The target is a DUF6756 family protein from Megamonas funiformis.

Target sequence: MSFIKDNIMDTTKRLNISLKKLSEQEKILLKNNIKKFLKKDTKFFLWEMLKNYTCVQHKEAWSWIKDFIKNTKCIMFFNYQDEKEAYFLDNGNILQSLLSETYNFEFYITNETYEYLLCFNHHDVLFATGTAEAWLSSYAKQKKISIYSITYK

Starting binder sequence: EIYLTYNDTPFRIPVEKVDGIYRFRVYDEDGNLVTSGESSTDYVVFTVPVRDPDGNIVERRVRIRVDQ

Co-folded model of the target and the binder:
Amino acid sequence: MSFIKDNIMDTTKRLNISLKKLSEQEKILLKNNIKKFLKKDTKFFLWEMLKNYTCVQHKEAWSWIKDFIKNTKCIMFFNYQDEKEAYFLDNGNILQSLLSETYNFEFYITNETYEYLLCFNHHDVLFATGTAEAWLSSYAKQKKISIYSITYK
Amino acid sequence: EIYLTYNDTPFRIPVEKVDGIYRFRVYDEDGNLVTSGESSTDYVVFTVPVRDPDGNIVERRVRIRVDQ
Repeated sequence: MSFIKDNIMDTTKRLNISLKKLSEQEKILLKNNIKKFLKKDTKFFLWEMLKNYTCVQHKEAWSWIKDFIKNTKCIMFFNYQDEKEAYFLDNGNILQSLLSETYNFEFYITNETYEYLLCFNHHDVLFATGTAEAWLSSYAKQKKISIYSITYK
Repeated sequence: EIYLTYNDTPFRIPVEKVDGIYRFRVYDEDGNLVTSGESSTDYVVFTVPVRDPDGNIVERRVRIRVDQ
């Protein structure tokens, strides 16, 4: 059992919340669908493989994600070498509560229709692609935080 | 070639690899050379002049992946 899985289990028990793990078939679907955001390349971290992204380095950027998720369901997952399990989260408040009480680990967020991919990495960089790009750009502008976007062509 | 937009300011960044060294040039929207450099790793770091939210022109650091 990985350090991340242990931390999530302890935290969910302490907070009296329940997370549903993705089945093996649901994880296969996740892996296949997120490929659309990735270059045809193999790097150590998925965030190194993004075709297009908008990003910001900020220690608190993980806490902004709840404002994008709002009341929608999302999926939290990790680099395979870090943690093989993935979890359904019911809404942004559940996500915020969990992340507020867990150790600082690198994670990815998408939804069941794979419209976006978010990553908060181990350098405190929030990466956004798909529909999350427009949200992060608008959020940063509203907060007067500098942000940049990259496209590889 | 890499396209960067920093706070709505666009830059075009052609990259070439010669003998294991990446060479890059950063051009602004008007085609002016802003900066250039070399890297022996997959990443480059450089600065670009951008307008901050208060309207001031400031230098901002960018770190991006340049390998193919």

All structures and binding effects described here are computed estimates that have not been tested by experiment.

## Mutant 1: position 3

Problem: Tyr3, in the binder's first strand, forms a backbone-to-backbone hydrogen bond with target Thr151 and rests against target Lys153. What follows from changing Tyr3 to Thr?

Solution: Predicted binding is essentially unchanged, so the starting design remains the parent sequence. Thr3 loses the Lys153 contact but keeps the backbone bond, which suggests that strand pairing matters more here than the ring.

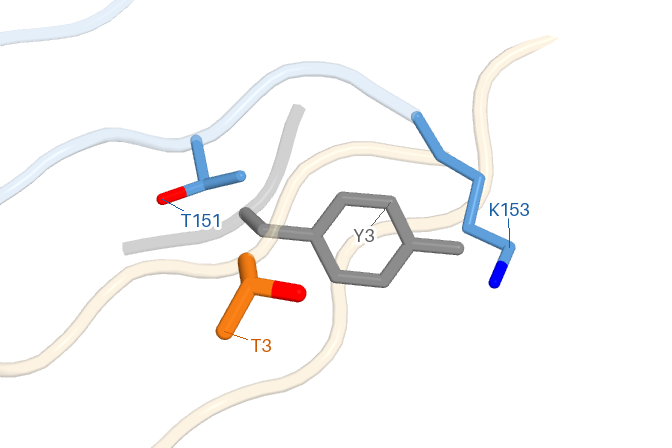
Tyr3 to Thr near target Thr151 and Lys153, with the old side chain in gray, the new one in orange and target residues in blue. Each close-up shows one of several predicted models, with close polar atoms joined by dashes; the text follows the consensus of the predictions, so the two can differ.

## Mutant 2: position 53

Problem: The binder's loop residue Pro53 lies against target Lys144. How does changing Pro53 to Ala affect binding?

Solution: The modelled interaction is about as strong as before, and the parent sequence stays. Ala53 makes no lasting contact with the target, so the proline's packing probably contributes little.

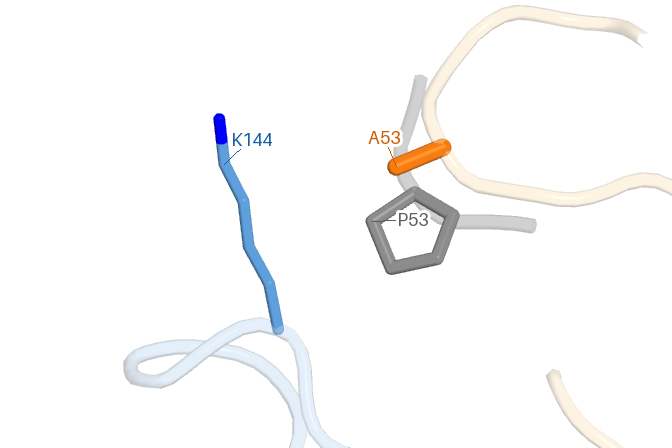
Pro53 to Ala, shown with target Lys144.

## Mutant 3: position 8

Problem: Asp8, in a binder loop, forms a salt bridge with target Lys141. What is the effect of changing Asp8 to Ser?

Solution: Predicted affinity holds level, and the change is not adopted. Ser8 has no steady partner on the target. Salt bridges exposed to water often add little, which may be the case here.

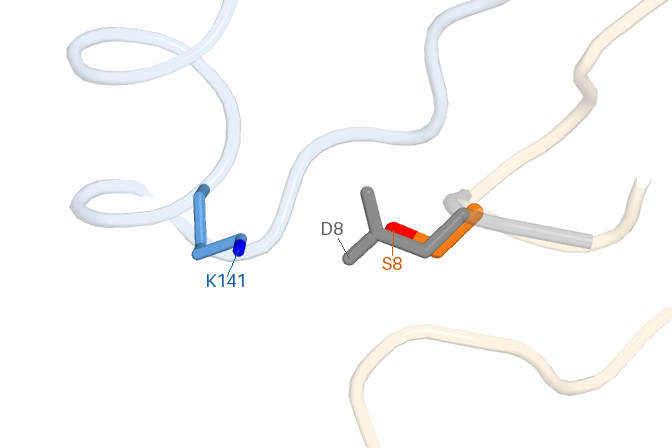
Asp8 to Ser, shown with target Lys141.

## Mutant 4: position 59

Problem: Glu59, in the binder's seventh strand, has no persistent contact with the target. What happens on changing Glu59 to Thr?

Solution: The mutant is predicted to bind about as well as the parent sequence, which is retained. Thr59 also stays clear of the target, and the negative charge appears dispensable.

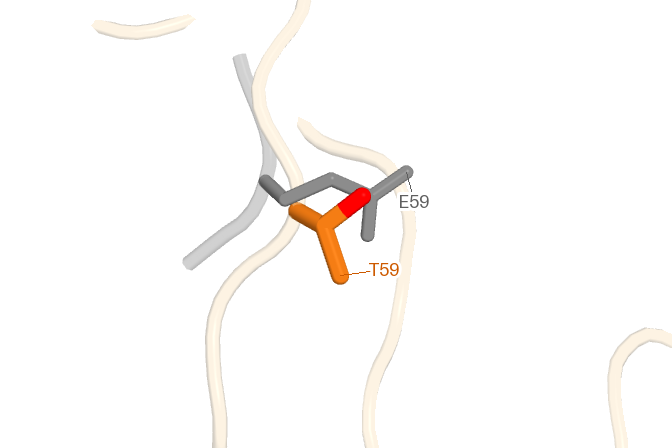
Glu59 to Thr, with no target residue near enough to draw.

## Mutant 5: position 68

Problem: The binder ends in Gln68, which makes no steady target contact. How does the design respond to changing Gln68 to Arg?

Solution: Predicted binding barely moves, and the change is set aside. Arg68 finds no lasting partner either. Elsewhere, binder Pro53 gains a contact with target Ile145, without evident benefit.

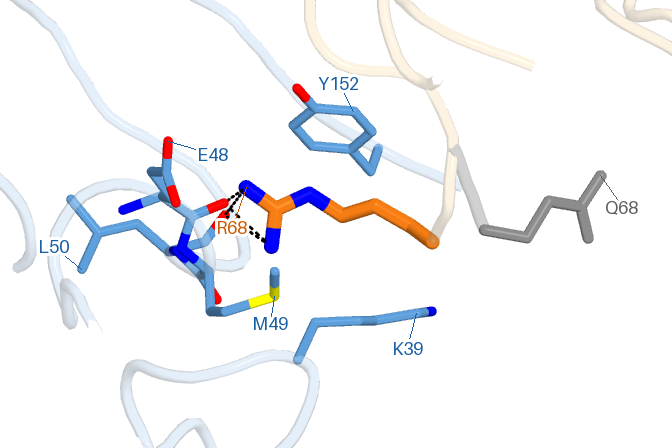
Gln68 to Arg, shown with target Lys39, Glu48, Met49, Leu50 and Tyr152.

## Mutant 6: positions 2 and 68

Problem: Ile2, in the binder's first strand, packs against target Tyr152, while Gln68 has no regular partner. What results from changing Ile2 to Phe and Gln68 to Asn?

Solution: Predicted affinity decreases, so the parent sequence stands. Phe2 touches target Ile150 as well as Tyr152, and Asn68 grazes target Asp41. Binder Pro53 reaches target Ile145, while binder Asp42 comes close to the like charge of Asp41. That repulsion or a poor fit of the larger ring could be responsible, but the two changes cannot be separated.

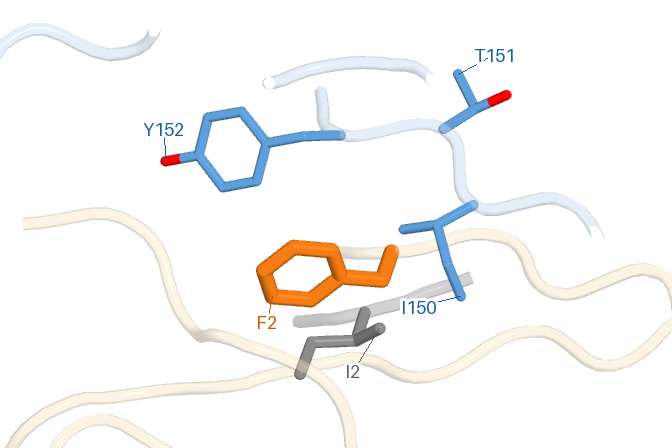
Ile2 to Phe, shown with target Ile150, Thr151 and Tyr152.

## Mutant 7: position 1

Problem: Glu1 begins the binder's first strand and pairs with target Lys153 through a backbone hydrogen bond. What does changing Glu1 to Gln do?

Solution: The modelled interaction is much the same, and the parent sequence is kept. Gln1 makes the same bond, which needs no side-chain charge.

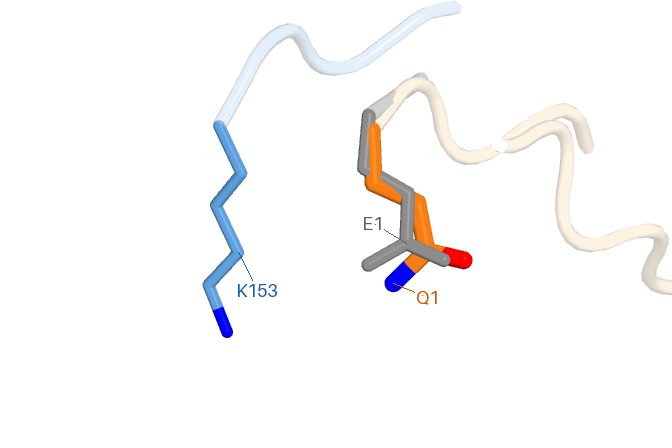
Glu1 to Gln, shown with target Lys153.

## Mutant 8: position 46

Problem: Phe46 sits in the binder's sixth strand, with no steady target contact. What is the effect of changing Phe46 to Val?

Solution: Predicted affinity increases, and this mutant becomes the parent sequence. Val46 is also out of contact with the target. Binder Pro53 now touches target Ile145, but it did so in mutants 5 and 6 without any gain, so the contacts do not explain the result. Valine favors strands and may help the binder's own sheet settle.

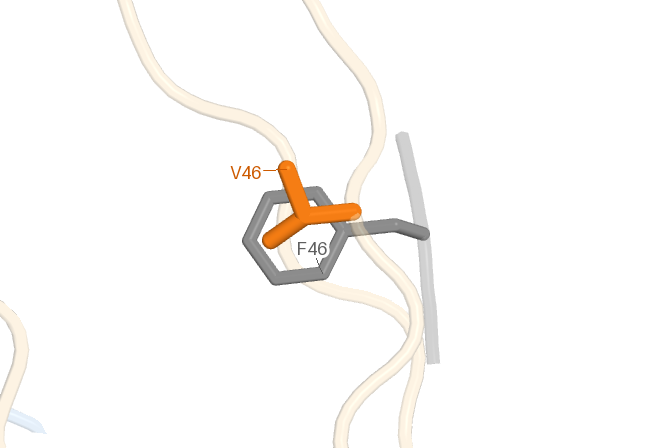
Phe46 to Val, with no target residue within drawing range.

## Mutant 9: position 59

Problem: Binder Glu59 still has no lasting partner on the target. What follows from changing Glu59 to Met?

Solution: The mutant is predicted to bind worse and is dropped. Met59 makes no steady target contact, leaving the cause unclear. Threonine was tolerated here in the earlier parent sequence, so loss of charge alone is an unlikely explanation.

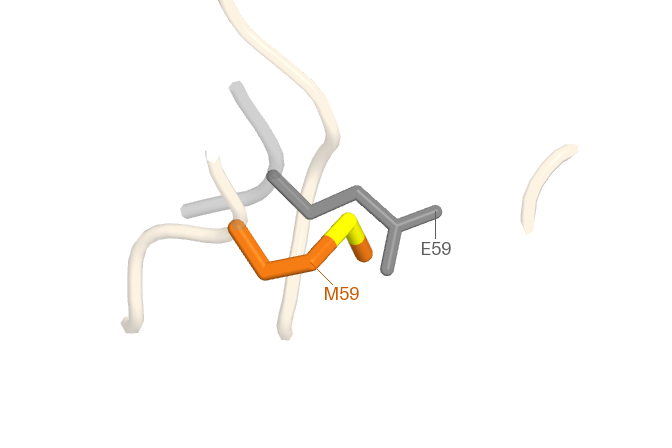
Glu59 to Met, with no target residue close enough to show.

## Mutant 10: position 3

Problem: Binder Tyr3 pairs with the backbone of target Thr151 and leans on target Lys153. How does changing Tyr3 to His affect binding?

Solution: Predicted binding is neither stronger nor weaker, and Tyr3 stays. His3 preserves both interactions. Together with the threonine result, this points to a position that accepts varied side chains while the backbone remains paired.

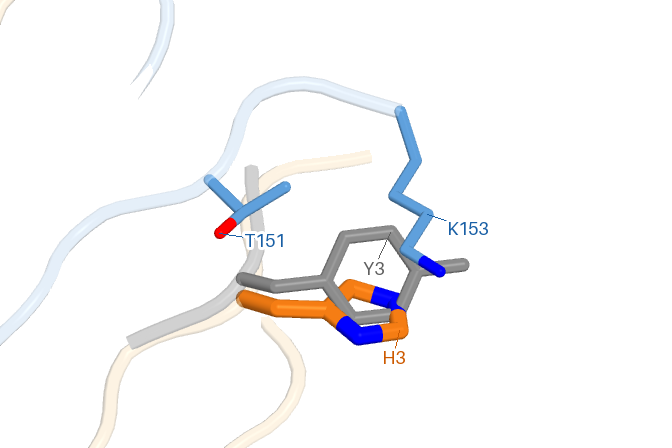
Tyr3 to His, shown with target Thr151 and Lys153.

## Mutant 11: positions 4 and 62

Problem: Leu4, in the binder's first strand, packs against target Tyr148 and Ile150. Val62, in its seventh strand, also meets Tyr148. What happens on changing Leu4 to Phe and Val62 to Ala?

Solution: The modelled interaction gets much weaker, and neither change is kept. Phe4 and Ala62 touch the same target residues as their predecessors. Binder Tyr6 gains a hydrogen bond to target Ser146, and binder Pro53 loses target Ile145. Hydrophobic packing depends on shape as well as proximity, so the ring may crowd this patch, the alanine may underfill it, or both.

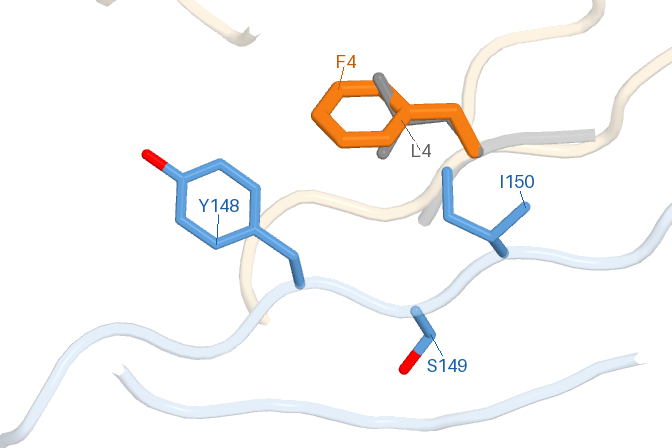
Leu4 to Phe, shown with target Tyr148, Ser149 and Ile150.

## Mutant 12: positions 5 and 43

Problem: Binder Thr5 forms a backbone hydrogen bond with target Ser149. Tyr43, in the binder's sixth strand, hydrogen-bonds to target Glu48. What results from changing Thr5 to Leu and Tyr43 to Lys?

Solution: Predicted binding is weaker, so the parent sequence carries on. Leu5 keeps the backbone bond, and Lys43 lies against Glu48 and forms a salt bridge with it. Binder Pro53 loses its contact with target Ile145. Both new residues favor strands less than the old ones, which might outweigh the new charge pair, though neither change is tested alone.

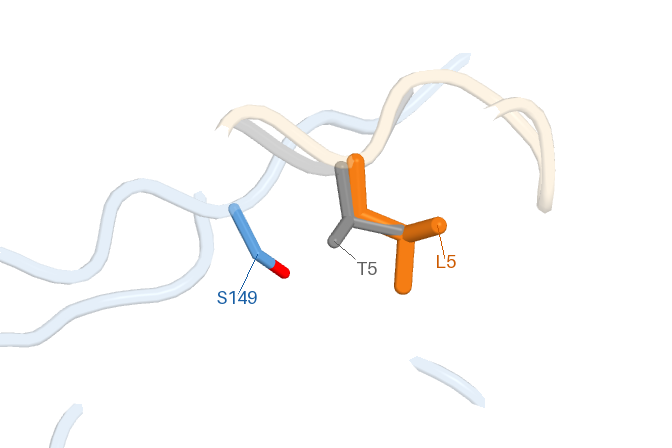
Thr5 to Leu, shown with target Ser149.

## Mutant 13: positions 1 and 44

Problem: Binder Glu1 pairs with the backbone of target Lys153, while Val44, in the binder's sixth strand, makes no steady target contact. What follows from changing Glu1 to Asp and Val44 to Ile?

Solution: The mutant is predicted to bind better, and both changes enter the parent sequence. Asp1 keeps the backbone bond and Ile44 stays off the target, so the contacts offer no explanation. Isoleucine might fill space within the binder, but the gain belongs to the pair and cannot be assigned to either change.

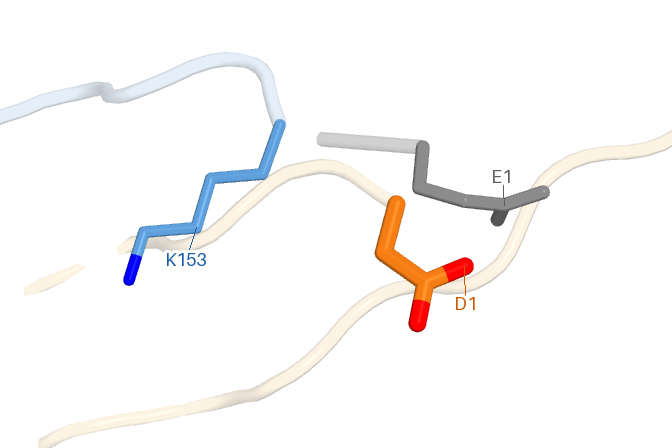
Glu1 to Asp, shown with target Lys153.

## Mutant 14: position 53

Problem: Binder Pro53 now rests on target Lys144 and Ile145. What does changing Pro53 to Gln do?

Solution: Predicted affinity stays about level, and proline is retained. Gln53 packs against Lys144 and hydrogen-bonds to its backbone, but gives up Ile145. Binder Arg65 switches its salt bridge from target Asp41 to Glu48 and no longer sits near the like charge of target Lys43, while binder Asp42 loses its bridge to that lysine. As with alanine, the identity of residue 53 seems to matter little.

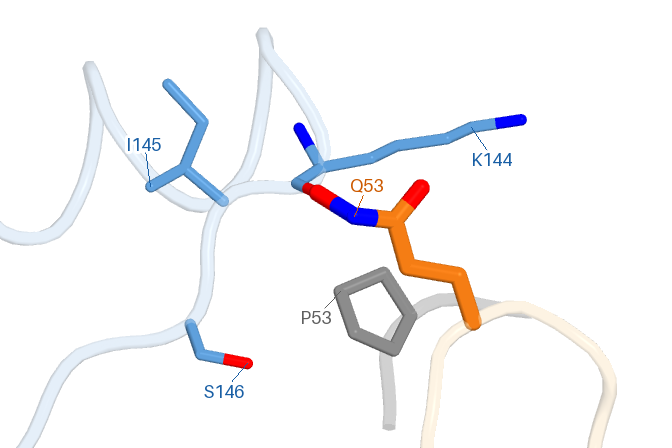
Pro53 to Gln, shown with target Lys144, Ile145 and Ser146.

## Mutant 15: position 6

Problem: Tyr6, in the binder's first strand, lies against target Tyr148. How does the design respond to changing Tyr6 to Arg?

Solution: Predicted affinity decreases sharply, and the parent sequence stays. The mutant cannot be placed reliably on the target, so its contacts are unknown. A plausible reading is that the aromatic ring helps anchor the strand, and a flexible, charged side chain cannot replace it.

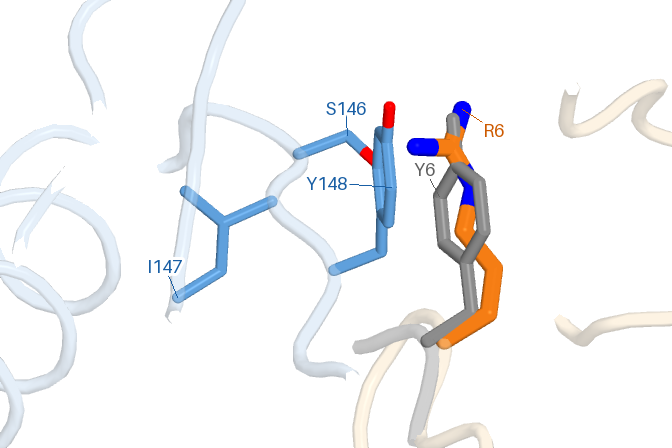
Tyr6 to Arg, shown with target Ser146, Ile147 and Tyr148.

## Mutant 16: position 65

Problem: Arg65, in the binder's seventh strand, forms a salt bridge with target Asp41 and hydrogen-bonds to the backbone of target Glu48, while its own backbone bonds to target Tyr152. It also touches target Lys43 and sits near the positive charges of that lysine and Lys39. What is the effect of changing Arg65 to Met?

Solution: The modelled interaction hardly shifts, and the change is not taken up. Met65 packs against Lys43 and Glu48 and keeps the bond to Tyr152, while binder Gln68 comes to rest on Asp41. Removing the charge eliminates attraction and repulsion together, and these may roughly cancel.

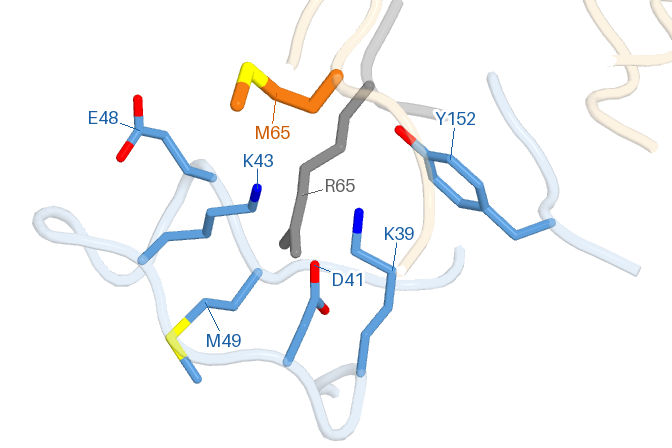
Arg65 to Met, shown with target Lys39, Asp41, Lys43, Glu48, Met49 and Tyr152.

## Mutant 17: positions 43 and 65

Problem: Binder Tyr43 hydrogen-bonds to target Glu48. Binder Arg65 bridges to target Asp41, bonds to Glu48 and Tyr152, and lies near target Lys39 and Lys43. What happens on changing Tyr43 to Phe and Arg65 to Gln?

Solution: Predicted binding is comparable to that of the parent sequence, which remains in place. Phe43, lacking the hydroxyl, loses steady contact with the target. Gln65 rests against Glu48 and retains its backbone bond to Tyr152, and binder Asp67 now packs against Lys39. Neither the hydroxyl nor the positive charge appears essential, although opposing effects could be hidden in the pair.

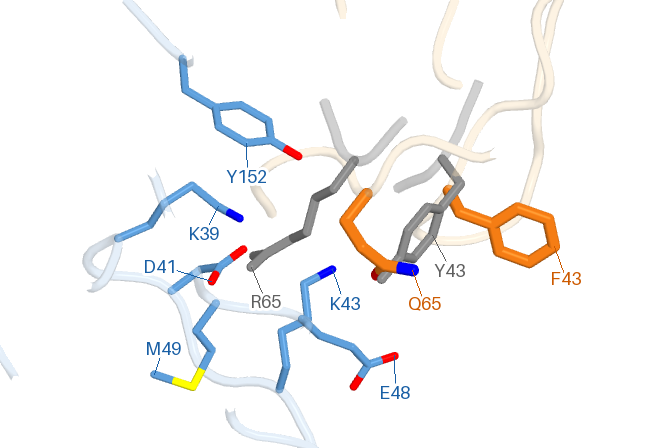
Arg65 to Gln and Tyr43 to Phe, shown with target Lys39, Asp41, Lys43, Glu48, Met49 and Tyr152.

## Mutant 18: positions 8 and 67

Problem: Binder Asp8 forms a salt bridge with target Lys141, and the binder's loop residue Asp67 only brushes target Lys39. What results from changing Asp8 to Asn and Asp67 to Ser?

Solution: The modelled interaction gets weaker, and both aspartates stay. Asn8 has no lasting target contact, and Ser67 only skims target Lys39 and Asp41. Losing the Lys141 bridge was harmless in mutant 3, so the cost may come from position 67, from asparagine itself, or from removing both negative charges near target lysines.

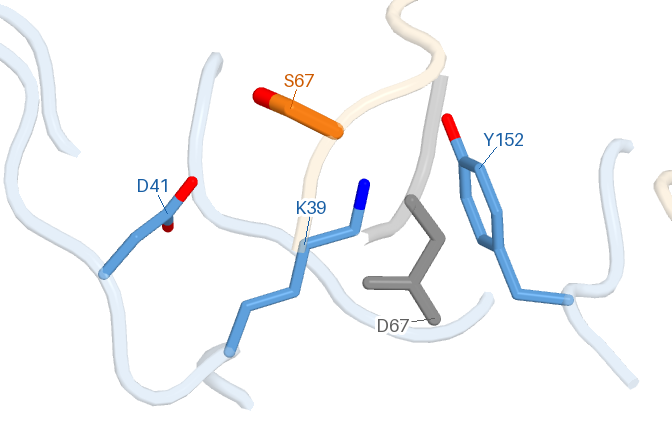
Asp67 to Ser, shown with target Lys39, Asp41 and Tyr152.

## Mutant 19: position 27

Problem: Tyr27, in the binder's fourth strand, has no persistent target contact. How does changing Tyr27 to Phe affect binding?

Solution: Predicted binding is stronger, and this mutant becomes the parent sequence. Phe27 does not engage the target either. Binder Arg65 now packs against target Glu48 and Met49, trades its salt bridge with target Asp41 for one with Glu48, and escapes the nearby charge of target Lys43. Binder Asp42 loses its bridge to that lysine. A similar exchange brought no gain in mutant 14, so the benefit is probably indirect and the contacts explain it only partly, if at all.

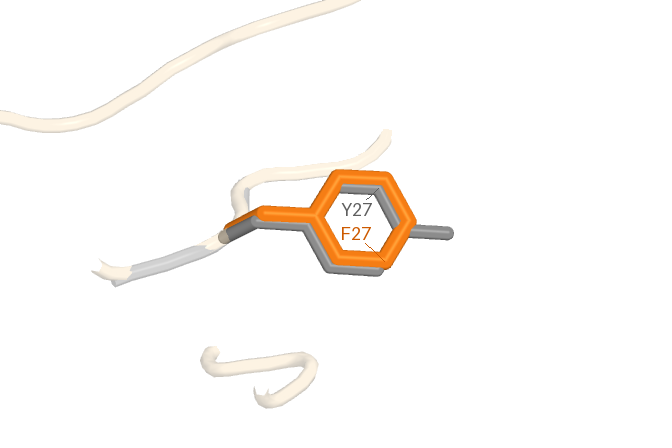
Tyr27 to Phe, with no target residue near enough to appear.

## The resulting design

The best design overall carries Glu1 to Asp, Tyr27 to Phe, Val44 to Ile and Phe46 to Val. It is predicted to bind far better than the starting design, and its interface is modelled with confidence.

Final binder sequence: DIYLTYNDTPFRIPVEKVDGIYRFRVFDEDGNLVTSGESSTDYIVVTVPVRDPDGNIVERRVRIRVDQ

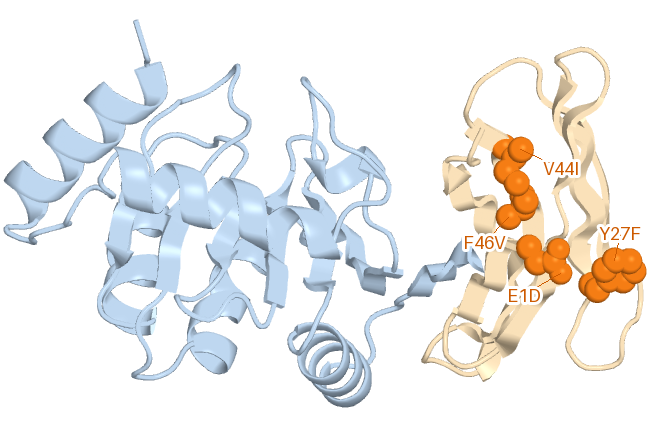
The final complex, with the target in pale blue, the binder in pale orange and side chains that differ from the start as orange spheres.

## What this target wants

The predictions favor a binder strand paired with the target's C-terminal strand. Binder positions 1, 3, 5 and 7 form backbone bonds with target Lys153, Thr151, Ser149 and Ile147, and Asn7 also hydrogen-bonds to target Ser146. Positions 1 and 3 accept several side chains.

Alongside this pairing, the models favor well-fitted hydrophobic side chains over target Tyr148, Ile150 and Tyr152. The design uses an aromatic tyrosine at position 6 and aliphatic residues at 2, 4, 62 and 64, although Ile64 is never varied. Avoid arginine at 6. Be wary of phenylalanine at 2 or 4, alanine at 62, and leucine at 5 with lysine at 43, remembering that each is seen only in a double mutant.

The surrounding contacts are more forgiving in the models. Positions 53 and 65 tolerate both polar and nonpolar replacements. Asp8 and Asp67 form salt bridges with target Lys141 and Lys39 in the final design, and removing both charges together is best avoided.

Away from the interface, the predictions favor Val46, Phe27 and Ile44 (the last in combination with Asp1), and disfavor methionine at 59. Every predicted gain involves a residue with no steady target contact, which suggests that the scaffold supporting the interface deserves as much attention as the contacts themselves.